Substitutions in a minibinder against an Agreia Hsp90 ATPase activator homologue

The target is the Activator of Hsp90 ATPase homologue 1/2-like C-terminal domain-containing protein from Agreia, or possibly one domain of it: MVFDANAAPMRPRRAVESQLLVPFPASVVWPCLVDPVLLDGWLGHVLTDGRVGGRFAIVWPLGEPHEADWFGTIDESEPLRRLSIDFDPYVRLSFDLAPGLASDPRSCTVTVVHDASLAASEARAVAAFWAERLDDLSELLRGRPVDWNHTTKH

The starting binder has 70 residues: MRILDRLGLTEEEKNEVLARFGDDIARIAAELLWEFAKDDPERLEKVIRVFEKLPNARIRRHIRWVRGSR

Folding the sequences together gives this model.
């Protein structure tokens, strides 16, 4: 028997995690997390001080009339290892870089965690969103490491 | 639209923002407000005077953010 206390949608705190393994070391991947030129190739137009306690905003592309831009503060930045941003009290976003395959010392695992109050359907949408973002990151890393003018996303 | 002409940008600056953002005025405003807040308060004030008159809540949020207000 299911308790009826959950008949209305609940939005518990969820940490939605997505991962990407790439054949590139953290030294190649890290700039894609902190350089606004590279960030624009897979995530969005980023405005940032680049330091702990500094600002980090994501200006989303047009296409979602109800989404607001994200305005945050960097609360952790360990080069080649971890970036964490607190976007308004509702979303905390973190990226972790770790070694990839033991057989390939030039590989890296990128983990993104999106921590927010989310209903189950929202958590699935968030997971799908980050999977698509990480696919674009993989494409950026593999196809055009110096093509900063590539603004078309698939 | 000639709004970029009111901002006191060089031709190089205008061409750069158009190449990066096309006619997406909200993203152009976000970039310019951010860069001038960092480096050039006099130019920031000129840009704010132009952009705050647009009926664009997204741009006004960016103005508030670079001023350090809600």
């Amino acid at each position: 028997m299911v308790f009826d206390a959950n008949a209305a949608p609940m939005r518990p705190r969820r940490a939605v995690e997505s991962q990407l393994l790439v054949p590139f070391p953290a030294s190649v991947v890290w700039p894609c997390l902190v350089d606004p030129v590279l960030l624009d190739g897979w995530l969005g137009h980023v405005l940032t001080d680049g330091r702990v306690g500094g600002r980090f905003a994501i200006v989303w592309p047009l296409g979602e009339p109800h989404e607001a831009d994200w305005f945050g503060t960097i609360d952790e930045s360990e080069p080649l290892r971890r970036l964490s941003i607190d976007f308004d009290p509702y979303v905390r976003l973190s990226f972790d870089l770790a070694p990839g395959l033991a057989s390939d010392p030039r590989s890296c695992t990128v983990t993104v965690v999106h921590d927010a109050s989310l209903a189950a359907s929202e958590a699935r949408a968030v997971a799908a969103f980050w999977a698509e973002r990480l696919d674009d990151l993989s494409e950026l890393l593999r196809g055009r490491p110096v093509d900063w003018n590539h603004t078309t996303k698939h | 639209m000639r709004i970029l002409d009111r901002l006191g940008l060089t031709e190089e600056e205008k061409n750069e923002v158009l190449a990066r953002f096309g006619d997406d005025i909200a993203r152009i405003a976000a970039e310019l407000l951010w860069e001038f807040a960092k480096d050039d308060p006099e130019r920031l004030e000129k840009v704010i005077r132009v952009f705050e008159k647009l009926p664009n809540a997204r741009i006004r949020r960016h103005i508030r953010w670079v001023r350090g207000s809600r």

The site is a patch of target strands carrying His45, Leu47, Arg55, Val59 and Phe71, bordered by loops and by Asp40 on a helix. The binder meets it mainly with its third and fifth helices. Every structure and binding outcome here is computed; nothing was measured. Each variant is built from the best design so far, the reference, and compared with it. Substituted residues are always the binder's, and their contact partners the target's.

1. Valine 66 goes to isoleucine and arginine 70 to glutamine; the originals only graze target Arg55 and Asp88, respectively. Binding-wise, the variant is predicted to improve, and it becomes the reference. Neither new residue holds a contact. Binder Ser69 now rests against target Arg55, while binder Trp65 loses a backbone hydrogen bond to it, a trade that does not clearly explain the gain.

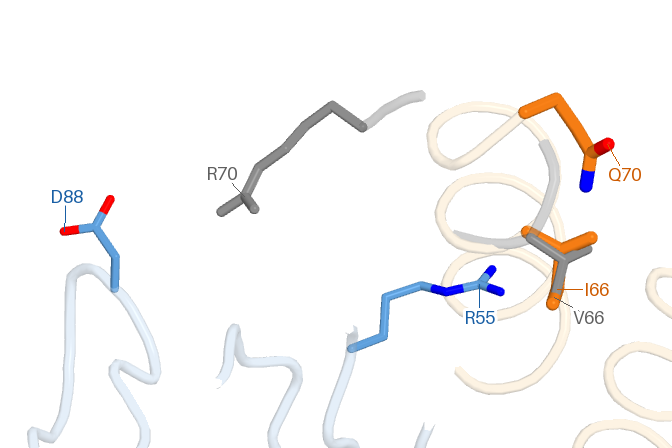
Valine 66 to isoleucine and arginine 70 to glutamine, with old side chains gray, new ones orange, and target Arg55 and Asp88 blue. Only one of the repeated predictions is pictured each time, with dashes for its possible hydrogen bonds; the text follows the consensus of the predictions, so the two can differ.

2. Binder Asp24 lies against target Leu62, and Ser69 against target Arg55. If the binder takes on aspartate 24 to serine and serine 69 to alanine, engagement will likely be severely impaired. No reliable pose emerges, so the cost cannot be assigned to either.

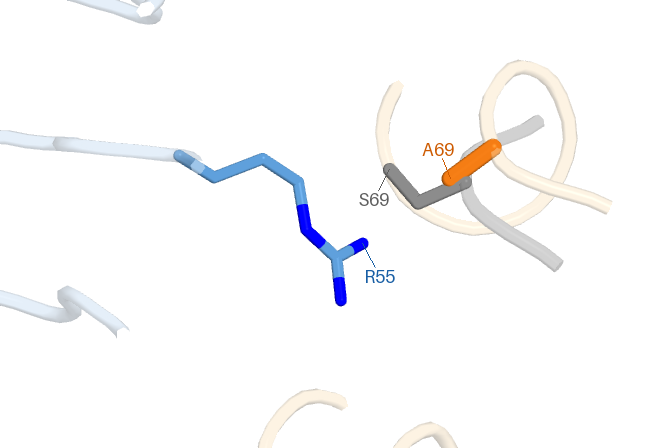
Serine 69 to alanine, beside target Arg55.

3. Phenylalanine 21, touching target His45, goes to lysine, and arginine 27, which pairs with target Asp40 and leans on Val59 and Pro61, to glutamine. Once both substitutions are made, the modelled interaction is badly undermined. The binder's placement becomes uncertain, perhaps for want of the aromatic ring, the long cationic side chain, or both.

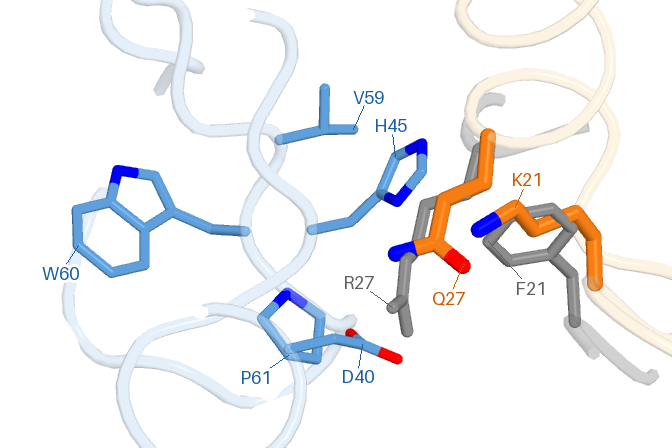
Arginine 27 to glutamine and phenylalanine 21 to lysine, near target Asp40, His45 and Val59.

4. The binder is changed by aspartate 24 to isoleucine and alanine 30 to glycine, at contacts with target Leu62 and Val59. A large predicted impairment follows, with no dependable pose. Glycine removes a methyl group and may loosen the third helix.

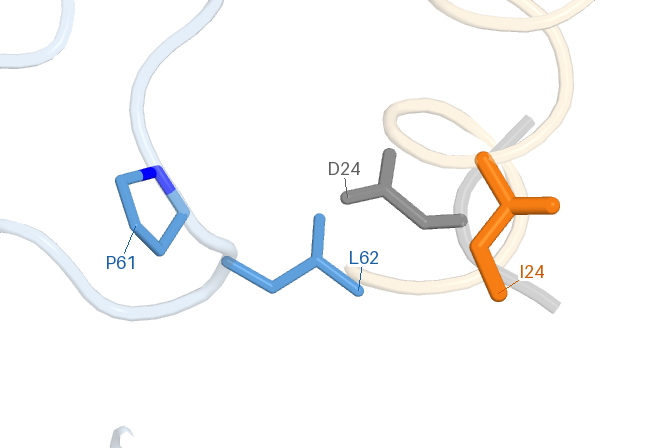
Aspartate 24 to isoleucine, beside target Pro61 and Leu62.

5. Histidine 62 goes to isoleucine and tryptophan 65 to phenylalanine. The histidine hydrogen-bonds to target Asp69 and touches Val59 and Phe71; the tryptophan covers target Leu47, Arg55, Ala57 and Phe71. In predicted binding, this variant is far worse. It finds no convincing position, plausibly because isoleucine cannot supply that hydrogen bond and phenylalanine covers less surface.

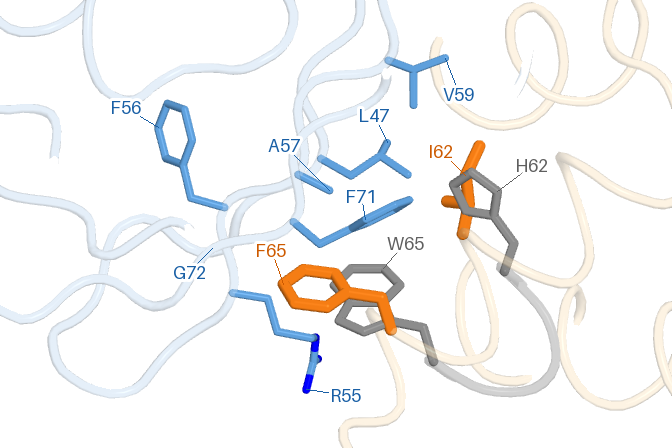
Tryptophan 65 to phenylalanine and histidine 62 to isoleucine, near target Leu47, Arg55, Val59 and Phe71.

6. Binder Asp24 meets target Leu62, and Arg61 lies against target Phe71. With aspartate 24 to leucine and arginine 61 to isoleucine, engagement is expected to fall sharply. The pose is unresolved, though short, branched isoleucine may be a poor substitute for arginine's reach.

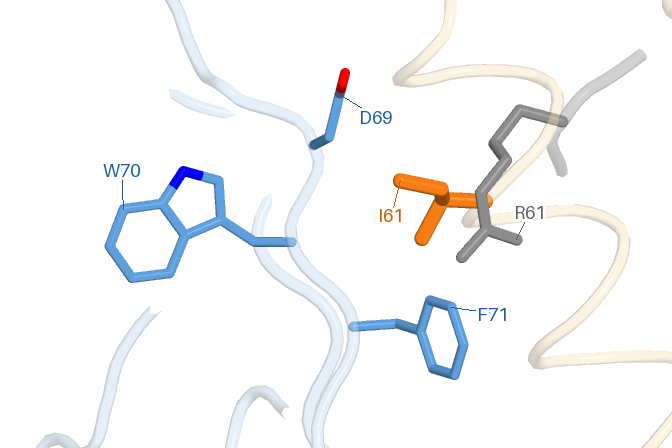
Arginine 61 to isoleucine, near target Asp69, Trp70 and Phe71.

7. Phenylalanine 21, on target His45, goes to valine, and alanine 30, on target Val59, to serine. With these in place, the computed interaction is greatly weakened. No trustworthy complex results; losing the ring or putting a hydroxyl against a nonpolar surface could be responsible.

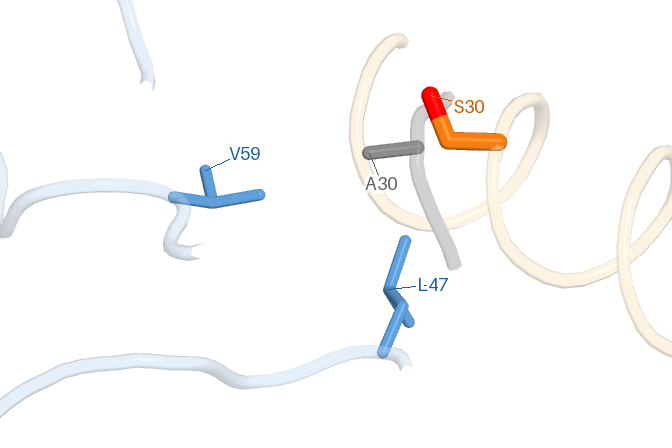
Alanine 30 to serine, beside target Leu47 and Val59.

8. Phenylalanine 21, against target His45, and tryptophan 34, across target Leu47, Thr48 and Arg55, both go to tyrosine. What follows for modelled binding is a steep decline. The binder cannot be placed reliably, so keeping both positions aromatic is apparently not enough.

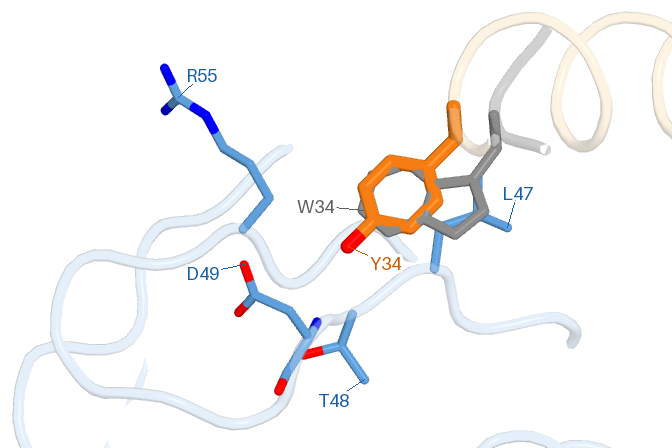
Tryptophan 34 to tyrosine, with target Leu47, Thr48, Asp49 and Arg55.

9. Tryptophan 34 to tyrosine, on that same patch, now comes with serine 69 to glutamate, at a contact with target Arg55. Binding-wise, the prediction is about unchanged, and the reference stays. Tyr34 keeps the packing and hydrogen-bonds to the backbone of target Thr48 and Asp49, while binder Ile66 gains a backbone hydrogen bond to target Arg55. These gains may offset the binder's losses: Glu69 has no lasting contact, Arg27 loses its salt bridge, and Arg27 and His62 leave target Val59. Since Tyr34 is tolerated here, suspicion in variant 8 shifts toward Tyr21.

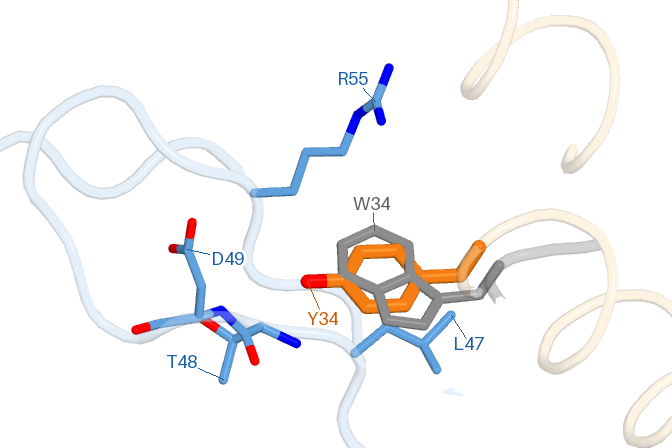
Tryptophan 34 to tyrosine, beside target Leu47, Thr48, Asp49 and Arg55.

10. Binder Glu31 hydrogen-bonds to target His45, and Trp65 spans target Leu47, Arg55, Ala57 and Phe71. If the binder takes on glutamate 31 to tyrosine and tryptophan 65 to isoleucine, predicted engagement is heavily impaired. There is no credible pose, possibly because a carboxylate acceptor and a broad ring vanish together.

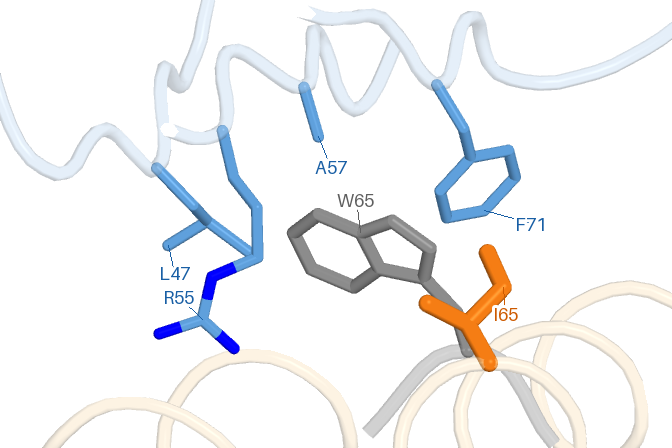
Tryptophan 65 to isoleucine, laid onto the reference pose near target Leu47, Arg55, Ala57 and Phe71.

11. Arginine 61 goes to phenylalanine and histidine 62 to valine. Both originals touch target Phe71, and the histidine also Val59 and Asp69. Once these are made, the modelled interaction is strongly undermined. Both replacements still reach Phe71, and binder Arg27 and Ala30 pick up target His45 and Leu47. The Val59 contact and Asp69 hydrogen bond are gone, however, suggesting that added packing cannot replace polar pairing here.

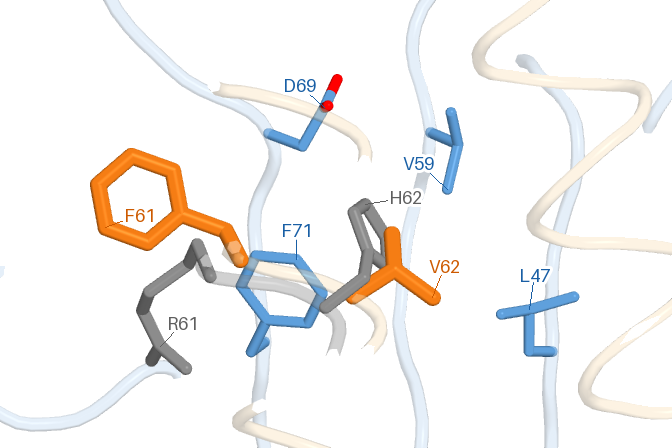
Histidine 62 to valine and arginine 61 to phenylalanine, near target Val59, Asp69 and Phe71.

12. Arginine 27, the partner of target Asp40, Val59 and Pro61, goes to serine, and tryptophan 34, over target Leu47, Thr48 and Arg55, to tyrosine. A major loss of predicted binding follows. Tyr34 keeps its patch and bonds to the target Asp49 backbone, but Ser27 merely brushes target His45 and Val59. The pose shifts, and binder His62, Trp65 and Ser69 each shed a contact. Serine is probably too short to brace this edge.

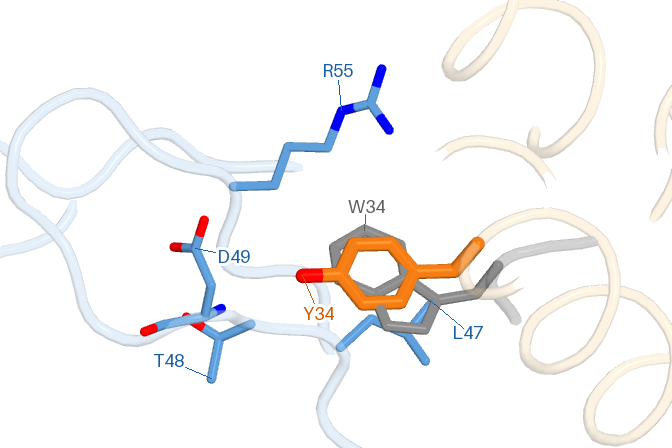
Tryptophan 34 to tyrosine, near target Leu47, Asp49 and Arg55.

13. Arginine 20 goes to methionine and phenylalanine 21 to asparagine; the arginine skims target His45 and the phenylalanine rests on it. Binding-wise, the variant is computed to be much poorer. Its placement is unreliable, again consistent with a need for Phe21, though that residue has not been changed alone.

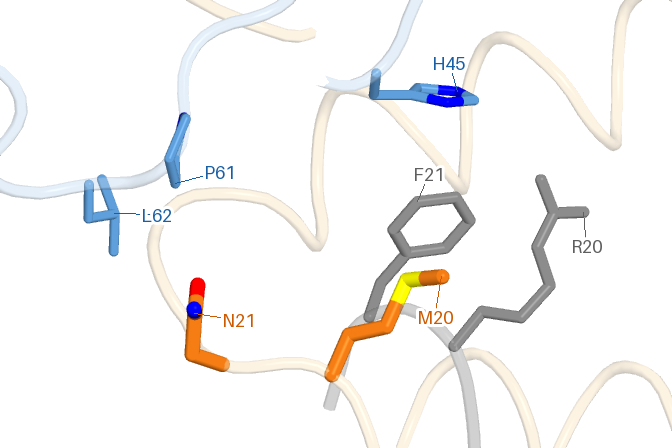
Phenylalanine 21 to asparagine and arginine 20 to methionine, laid onto the reference pose near target His45, Pro61 and Leu62.

14. Binder Ala26 and Ala57 have no persistent target contact. If the binder takes on alanine 26 to valine and alanine 57 to proline, engagement is predicted to be enhanced, and both are carried into the reference. Val26 lightly touches target Val59 and Asp69, and binder Arg27 gains target His45, while binder Ala30 and His62 ease off Val59. Valine may fill a little space, or proline may steady the start of the fifth helix; their effects cannot be separated.

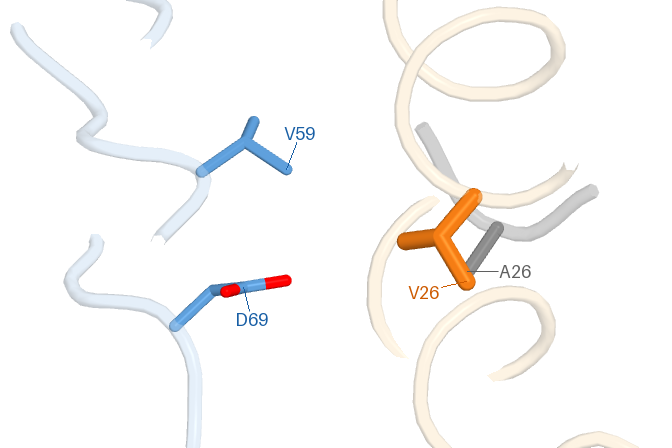
Alanine 26 to valine, beside target Val59 and Asp69.

15. Arginine 27, now touching target Asp40, His45, Val59 and Pro61, goes to valine, and tryptophan 34, covering target Leu47 through Asp49 and Arg55, to serine. Once both are made, the predicted interaction is severely undermined. Val27 keeps only His45, and Ser34 has only a backbone hydrogen bond to Arg55. Binder Glu31 gains target Leu47, but binder Trp65 and Ser69 lose packing. The smaller side chains probably leave too much surface uncovered.

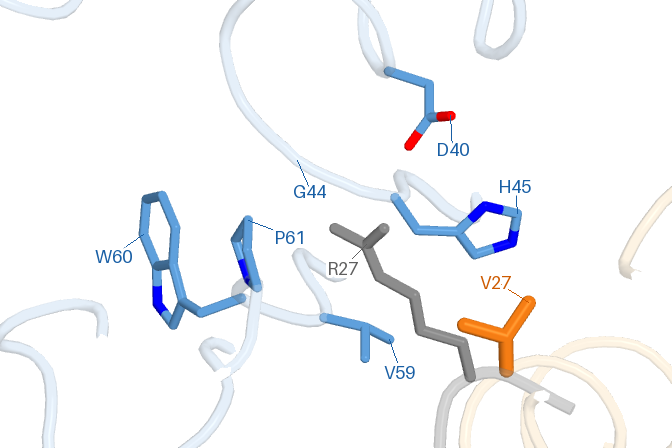
Arginine 27 to valine, near target Asp40, His45, Val59 and Pro61.

16. The binder is changed by arginine 27 to methionine, at the salt bridge with target Asp40, and arginine 61 to phenylalanine, at target Phe71. What follows is a large computed impairment, without a settled pose. Removing two positive charges near target Asp40 and Asp69 may be the cause.

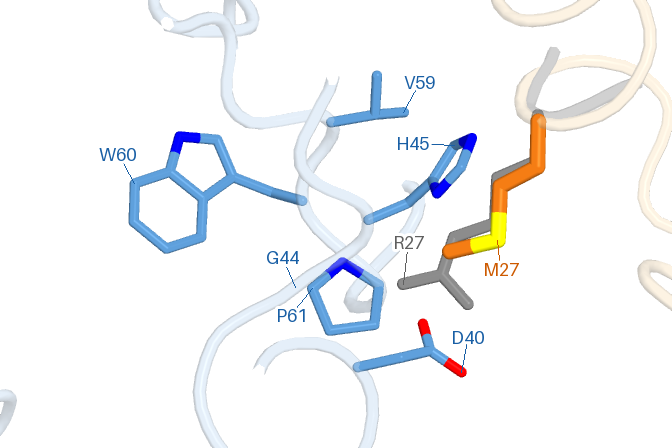
Arginine 27 to methionine, near target Asp40, His45, Val59 and Pro61.

17. Arginine 61, against target Phe71, goes to leucine, and serine 69, which touches and now hydrogen-bonds to target Arg55, to glutamine. In modelled binding, this variant is greatly impaired. Leu61 fails to hold Phe71, and Gln69 touches Arg55 without the hydrogen bond. Variant 9 tolerated losing the contact at 69, so position 61 is the likelier cause.

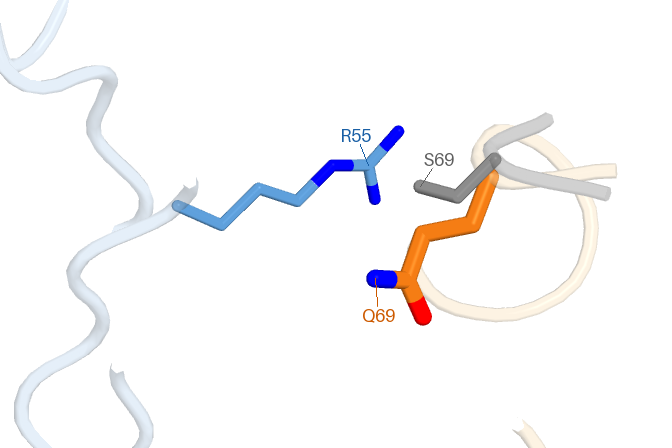
Serine 69 to glutamine, beside target Arg55.

18. Binder Ala30 grazes target Leu47 and Val59, while binder Arg58 forms a salt bridge with target Asp69 and a hydrogen bond to the Trp60 backbone. Given alanine 30 to tyrosine and arginine 58 to phenylalanine, engagement is expected to be far weaker. The arrangement becomes uncertain: tyrosine may crowd the interface, and phenylalanine can make neither polar bond.

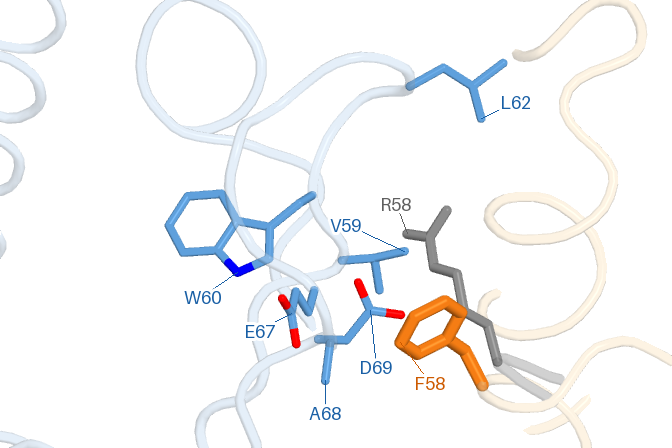
Arginine 58 to phenylalanine, laid onto the reference pose near target Trp60, Leu62 and Asp69.

19. Tryptophan 34, over target Leu47 through Asp49 and Arg55, goes to tyrosine, and arginine 61, on target Phe71, to histidine. With both made, the predicted interaction is sharply weakened. Tyr34 keeps most of the packing and hydrogen-bonds to Asp49, His61 still meets Phe71, and binder Trp65 loses target Leu47. These modest changes do not explain so large a drop.

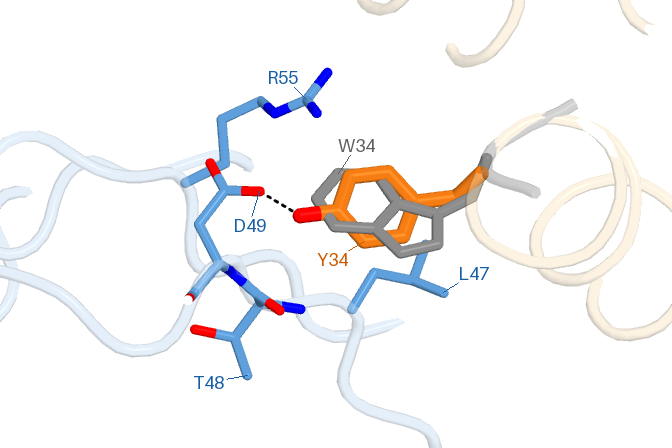
Tryptophan 34 to tyrosine, with target Leu47, Thr48, Asp49 and Arg55.

The best design is variant 14, predicted to bind far better than the start. It carries alanine 26 to valine, alanine 57 to proline, valine 66 to isoleucine and arginine 70 to glutamine: MRILDRLGLTEEEKNEVLARFGDDIVRIAAELLWEFAKDDPERLEKVIRVFEKLPNPRIRRHIRWIRGSQ

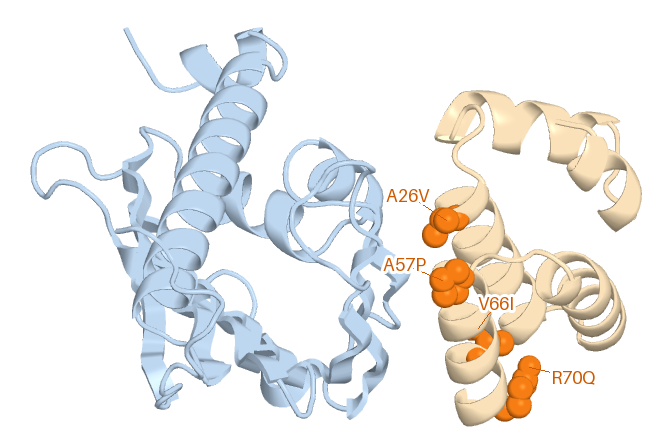
The final complex, with the target pale blue, the binder pale orange, and side chains differing from the start as orange spheres.

The predictions favor keeping the central contacts and adjusting their surroundings, although paired substitutions make each position's role an inference. On the binder, they favor broad aromatics over target Leu47 and Arg55: Trp65, and Trp34, where tyrosine is tolerated in only one pairing. They favor binder Phe21 and the hydrogen-bonding Glu31 at target His45, and a long Arg27 reaching target Asp40, Val59 and Pro61, though variant 9 suggests its salt bridge can be compensated. Target Asp69 appears to want polar partners, binder Arg58 and His62, while target Phe71 is best served by binder Arg61 alongside His62 and Trp65. The best design also keeps a small Ala30 and a Ser69 bonded to target Arg55. The predictions disfavor shrinking the aromatics or trading the interface arginines and histidine for short or nonpolar side chains, even next to hydrophobic parts of the target.